# Shaping a minibinder against a PTS EIIA domain

Target, a PTS EIIA type-2 domain-containing protein: MNVPGGSKKRVLEEIANLIGREVPGMDSDTVFASLVAREKLGSTGFGNGIAIPHCRLAGCDEPVSAVIHLATPIDFDAIDGAPVDLLFVLLVPQAATDAHLELLRQIASMLDRADVRERLRSAKSGEALYQVVLDVQNGH

Starting design, a minibinder of 71 residues: QRRRSFFVRFEFELEDDEGRRVHPTFYFYEDEDRTIFIFSPLGRVSSSSFLDLFFVGLSRFFSFLRRRFSQ

Structure prediction before any mutation:
């Protein structure tokens, strides 16, 4: 039986392992440790079923991002107490600039809209997800 | 035999907001519990182009998969 937080750590670990295994120059242990360390400073669960796990990462030359949709929502210690089923991960270089912080702000702003969240949760494919983002960026 | 997961790595030539040709790498993973799409711009990509290129890559990948799985 999983404890709360255990599901959070397991999801972060699975993401880190996939990134470290597949993305050149990435180390699974470093990614996982960095995401967990950032999470300990305060949950990145923003509410409404959304989390935006992020961290500065040693050995990272360019930002790496991932979108994850979970079939079964997990406890993520989100500020509204709601479980999380949609995660937007952002890994940035250790020497991250103001532009990298702006990217995080843009992601959070997009996901703060209820219509965007509903469209993303209803999407069944990457094409549907992309169309939702285009619609939001164009004011639809 | 039961399929438990699906993984593919792919690369597209795209154009950034300055008109430069870039070749980012994308990774797609899916199983019964989750769908994961990863964007790794192994070259320089401006922050203003990052999300656009991420989602263009996603769209192209799923169009490719739809055609492959329809056959």
């Amino acid at each position: 039986m999983n404890v709360p937080g255990g599901s959070k750590k397991r999801v972060l670990e699975e993401i880190a392992n996939l990134i470290g295994r597949e993305v050149p120059g990435m180390d699974s242990d470093t990614v996982f440790a960095s995401l967990v360390a950032r999470e300990k400073l305060g949950s990145t669960g923003f509410g409404n079923g959304i989390a935006i796990p992020h961290c500065r990462l040693a050995g990272c030359d360019e930002p790496v991002s991932a979108v994850i949709h979970l079939a079964t929502p997990i406890d993520f210690d989100a500020i509204d107490g709601a479980p999380v089923d949609l995660l937007f991960v952002l890994l940035v270089p250790q020497a991250a600039t103001d532009a990298h912080l702006e990217l995080l702000r843009q992601i959070a702003s997009m996901l703060d809209r209820a219509d965007v969240r509903e469209r993303l949760r209803s999407a069944k494919s990457g094409e549907a997800l992309y169309q939702v983002v285009l619609d939001v960026q164009n004011g639809h | 035999q039961r399929r438990r997961s699906f993984f593919v790595r792919f690369e597209f030539e795209l154009e950034d907001d300055e008109g430069r040709r870039v070749h980012p790498t994308f990774y797609f993973y899916e199983d019964e519990d989750r769908t994961i799409f990863i964007f790794s711009p192994l070259g320089r990509v401006s922050s203003s182009s990052f999300l656009d290129l991420f989602f263009v890559g996603l769209s192209r990948f799923f169009s490719f998969l739809r055609r492959r799985f329809s056959q």

## The site

The binder met the target with a strand and a helix. Its edge strand paired with the target's sheet, with backbone hydrogen bonds running from binder D33, T35, F37 and F39 to target A71, H69, V67 and S65. Binder F7, Y29, I36 and I38 gathered around target L18. The binder helix lay along a largely nonpolar surface stretching from target A99 and L103 to G126, L129, Y130 and V133.

Every structure here was modelled, and every verdict on binding came from a computed assessment of the interface, with nothing measured. Each mutant was built on, and compared with, the best design so far, called the reference.

## The helix face and the start of the edge strand

F50L/R66N was predicted to be harmful. Near the start of the binder helix, F50 had rested against target P63, S65 and L103, while at the far end R66 had formed a salt bridge with target E127. Leucine is smaller than phenylalanine and asparagine has no charge, so either swap could have loosened the helix. The mutant could not be placed reliably on the target, leaving its contacts unknown.

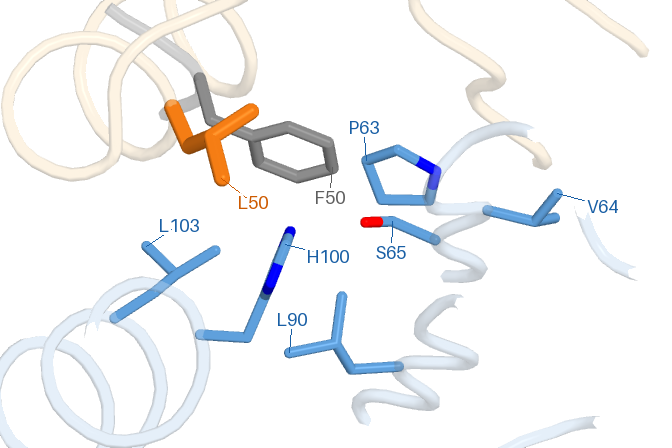
F50L near target P63, S65 and L103, with the old side chain in gray, the new one in orange and target residues in blue. In every panel, a dashed line is a polar contact in that particular model; some don't hold up in repeat predictions, and the text doesn't count them.

S47P/F50H ranked higher and became the reference. Binder H50 kept the phenylalanine's neighbours and added a hydrogen bond to target S65, suggesting that a flat ring with a polar atom suited this partly polar spot. P47 kept the serine's contact with target A99 and also reached H100. Proline is often comfortable in a helix's first turn. Either swap, or both, may have brought the gain.

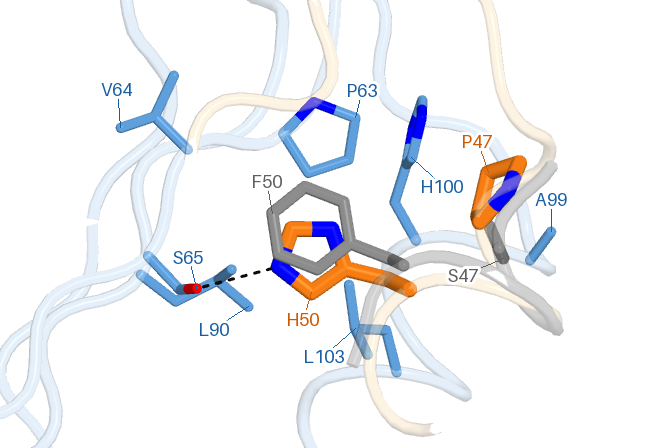
S47P and F50H beside target P63, S65, A99, H100 and L103.

The predicted effect of R34M/D52R was positive, and both swaps were carried forward. On the binder's edge strand, position 34 gave up a salt bridge with target E14, and the methionine lay against L70. In the helix, D52 had made no lasting contact, whereas the longer R52 reached target L134. Binder L51 also shifted from target L103 to M110. The added nonpolar contact may have helped, and the salt bridge was evidently dispensable in this combination.

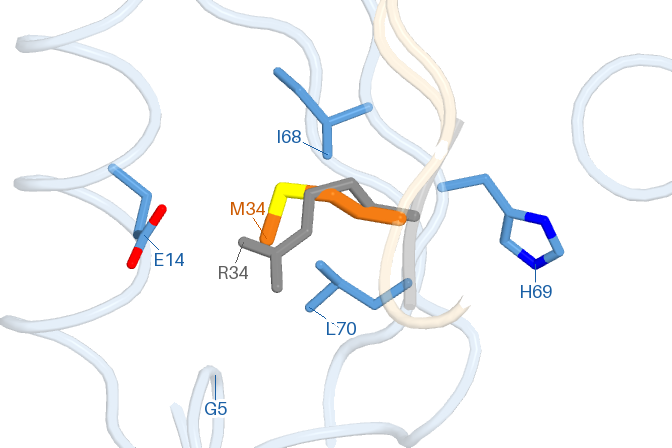
R34M among target E14, I68, H69 and L70.

S48R/V56Q was predicted to be helpful and became the new reference. Both positions lay in the binder helix. S48 had only grazed target Q137, but R48 formed a hydrogen bond to it through its own backbone. Q56 leaned on target Y130 much as the valine had, and glutamine generally suits a helix better than valine does. The new bond and a steadier helix were both plausible causes.

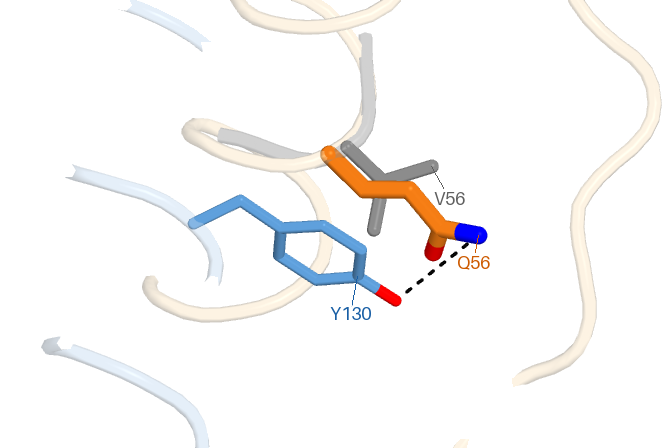
V56Q next to target Y130.

## Strand side chains and the length of the helix

I36R/S59P ranked far lower. Binder I36 had pointed from the edge strand onto target L18 and I68, and S59 had sat against target G126. The model found no dependable binding position for the mutant. Each swap carried a chemical risk: arginine brought a charge into a nonpolar cluster, and proline removed a backbone hydrogen bond donor well inside the helix.

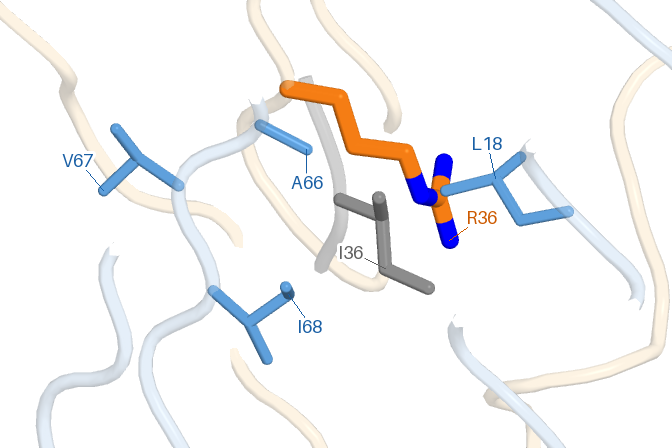
I36R near target L18, A66, V67 and I68.

The predicted effect of H50E/R52I was strongly negative. Binder E50 retained target L103 but lost P63 and S65, including the hydrogen bond. R52 had by then stretched across target Y130 and L134, whereas the shorter I52 merely brushed Q137. Binder P41, P47 and L51 lost contacts too. A carboxylate was probably a poor substitute for the ring, although the loss of reach at 52 could have mattered as much.

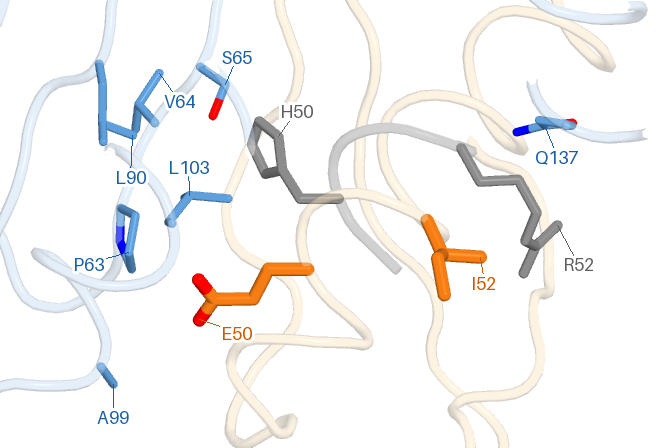
H50E and R52I with target P63, S65, L103 and Q137.

I38V/S59L was predicted to be harmless, ranking about level with the reference, which stayed in place. On the binder strand, the smaller V38 held target A66 but let go of L18, while S40 picked up target V23. In the helix, L59 met target Y130 in place of G126. The swaps may each have mattered little, or their effects may have cancelled.

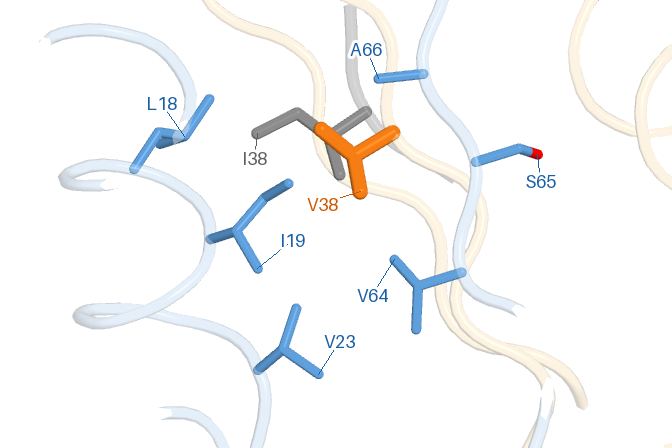
I38V near target L18, V23 and A66.

With D31T/G43D/S59A the design ranked higher, and all three swaps entered the reference. Binder position 31, on a neighbouring strand, stayed clear of the target, and loop position 43 only skimmed target E62 before and after. A59 touched both target G126 and Y130, where serine had touched only G126. A small, helix-favoring side chain plausibly fitted this close approach, though the credit could not be assigned to it alone. Elsewhere, binder P47 traded target H100 for E102 and L103, and the R48 side chain gained a hydrogen bond to the backbone of target Q137.

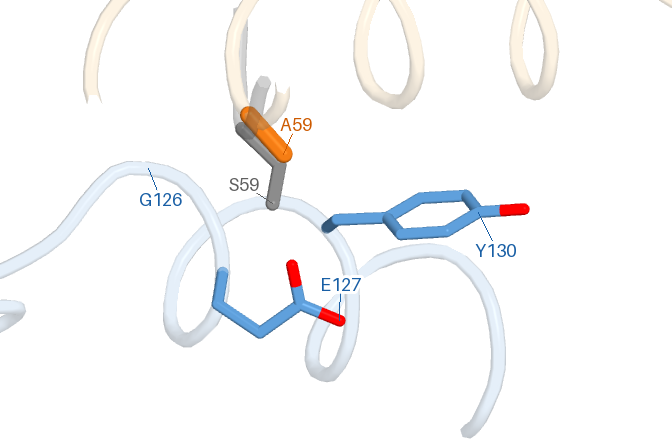
S59A facing target G126, E127 and Y130.

D33E/F62M had a neutral predicted effect and was not kept. In the loop before the binder's edge strand, E33 preserved the backbone hydrogen bond to target A71, which needs no particular side chain. Late in the helix, M62 settled against target S125 and G126, whereas F62 had scarcely reached G126. That extra contact brought no evident benefit.

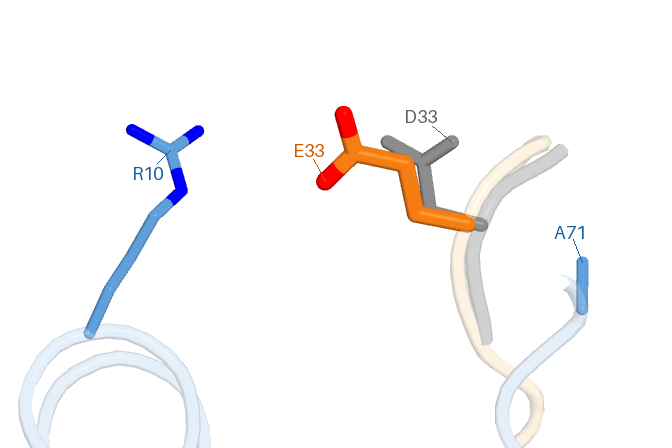
D33E near target R10 and A71.

## The strand opposite target V67

V8I/F37T/I38V was predicted to be harmful. Binder position 8, on the first strand, made no regular target contact with either side chain. T37 kept the backbone hydrogen bond to target V67, and V38 touched target L18 and I19 instead of L18 and A66. Farther off, binder P47 lost target E102 and L103, and R48 lost its bond to the Q137 backbone, suggesting that the helix had shifted.

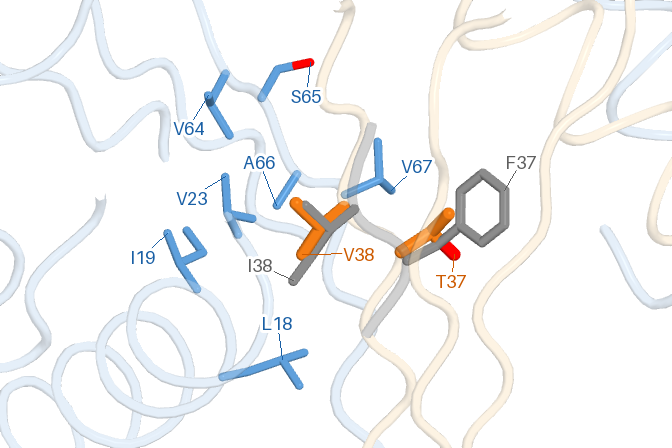
F37T and I38V alongside target L18, I19, A66 and V67.

F37T/F62M also ranked lower. Binder T37 again paired with target V67, M62 again met target S125 and G126, and the same P47 and R48 contacts disappeared. Because F62M had been tolerated alongside D33E, suspicion fell on F37T. The local contacts did not explain the decline, but the large ring may have supported the binder's own core and so positioned its helix.

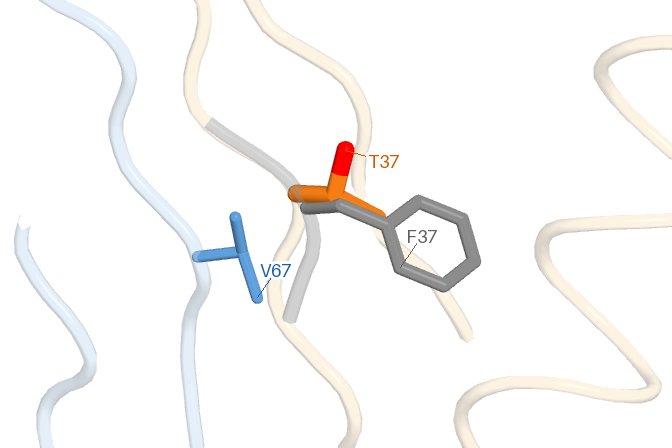
F37T across from target V67.

For D17P/F37T, the predicted effect was again negative. Binder position 17 lay in a loop and had no persistent target contact in either form. The backbone bond from 37 to target V67 survived, but binder I38 lost target A66, P47 lost E102, and R48 lost its own backbone's bond to Q137. F37T was never tried alone, yet every mutant carrying it ranked lower, so intact strand pairing was apparently not enough.

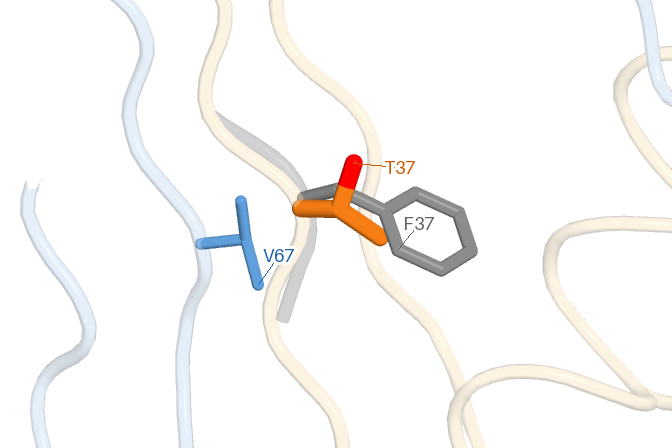
F37T with target V67.

## The sheet face, the connecting loop and the helix

F7H/P47S was predicted to be very harmful. On the binder's first strand, F7 had covered target L18 and E22, and the smaller, more polar H7 held neither. Binder I38 also came away from L18. Returning position 47 to serine left only target A99 in contact, without E102 and L103. Two separate patches thus thinned at once, and either could have driven the fall.

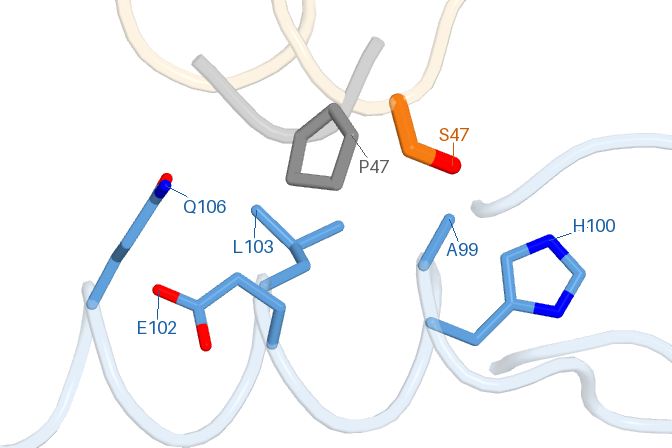
P47S near target A99, E102 and L103.

I38V/S40A/R44P ranked below the reference. Binder V38 lost target L18, while A40, at the end of the strand, made firmer contact with target V23 and V64 than serine had. In the following loop, R44 had formed a salt bridge with target E62, which proline could not replace. Binder P47 and R48 lost contacts as well. Since I38V had been tolerated in one earlier mutant, the missing bridge or a stiffened loop seemed a reasonable, unproven explanation.

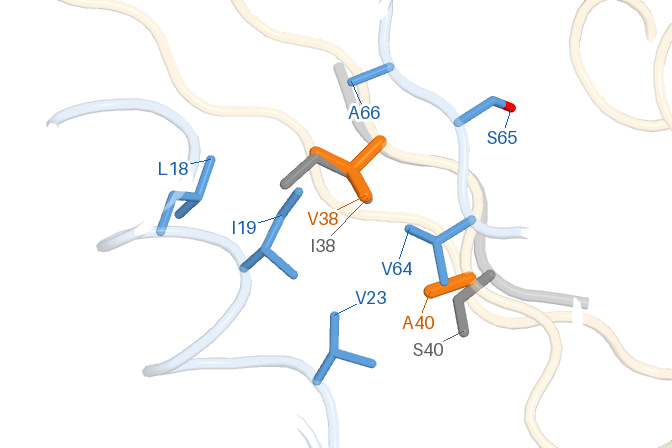
I38V and S40A among target L18, V23, V64 and A66.

T35I/F55T had a large negative predicted effect. On the binder strand, I35 kept the backbone bond to target H69 and added contacts with S125 and G126. In mid-helix, F55 had spanned target L129, Y130 and V133, whereas T55 touched V133 and L134. Binder L58 and F62 moved onto Y130, and P47 and R48 lost contacts. Replacing a broad ring with a small polar group probably let the helix slip, though crowding by I35 could have contributed.

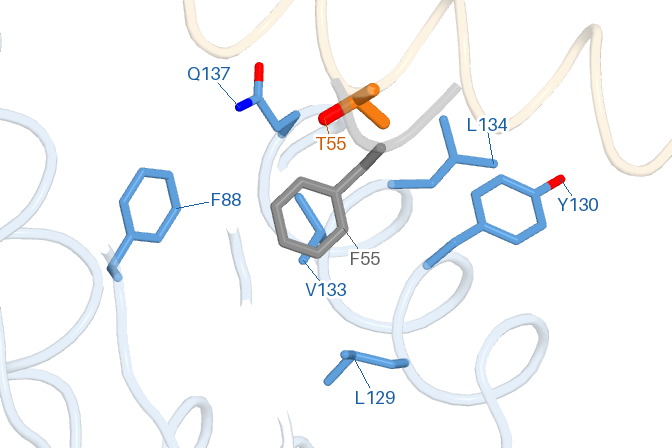
F55T facing target L129, Y130, V133 and L134.

P41Q/R48K was predicted to be harmful. Binder loop position 41 made only glancing contacts before and after. R48 had lain against target Q137 and hydrogen bonded to it through both backbone and side chain, while K48 hardly reached it. Lysine kept the charge, so the arginine's shape and hydrogen bonding may have been what counted, although losing the proline could also have altered the loop.

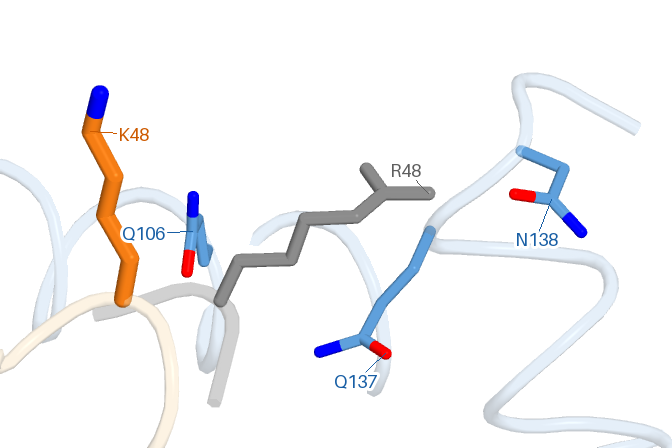
R48K near target Q106, Q137 and N138.

## What this target wants

The best design came from the D31T/G43D/S59A mutant and also carried R34M, S47P, S48R, F50H, D52R and V56Q. It ranked far higher than the start, and its interface was predicted with confidence.

Final design: QRRRSFFVRFEFELEDDEGRRVHPTFYFYETEDMTIFIFSPLDRVSPRSHLRLFFQGLARFFSFLRRRFSQ

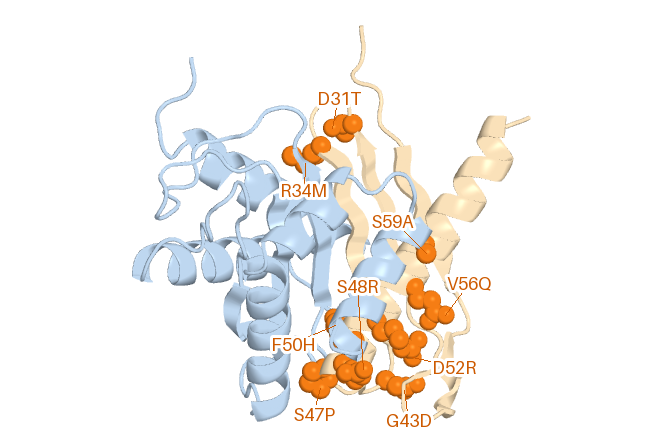
The final complex, with the target in pale blue, the binder in pale orange and side chains that differ from the start as orange spheres.

The predictions favored a binder strand paired with target S65, V67 and H69, backed by nonpolar side chains at binder 7, 36 and 38 around target L18. Methionine served at 34, phenylalanine was preferred at 37 despite its backbone-only contact, and R44 supplied a salt bridge to target E62.

Along the binder helix, they favored proline at 47, histidine at 50 beside target S65, and arginines at 48 and 52 reaching target Q137 and L134. A broad aromatic ring at 55 covered target L129, Y130 and V133, with glutamine at 56 and a small alanine at 59 nearby.

The swaps to avoid, all judged in combination, were those that put charge at 36 or 50, shrank the rings at 7, 37 or 55, removed the arginines at 44, 48 or 52, or placed proline deep in the helix.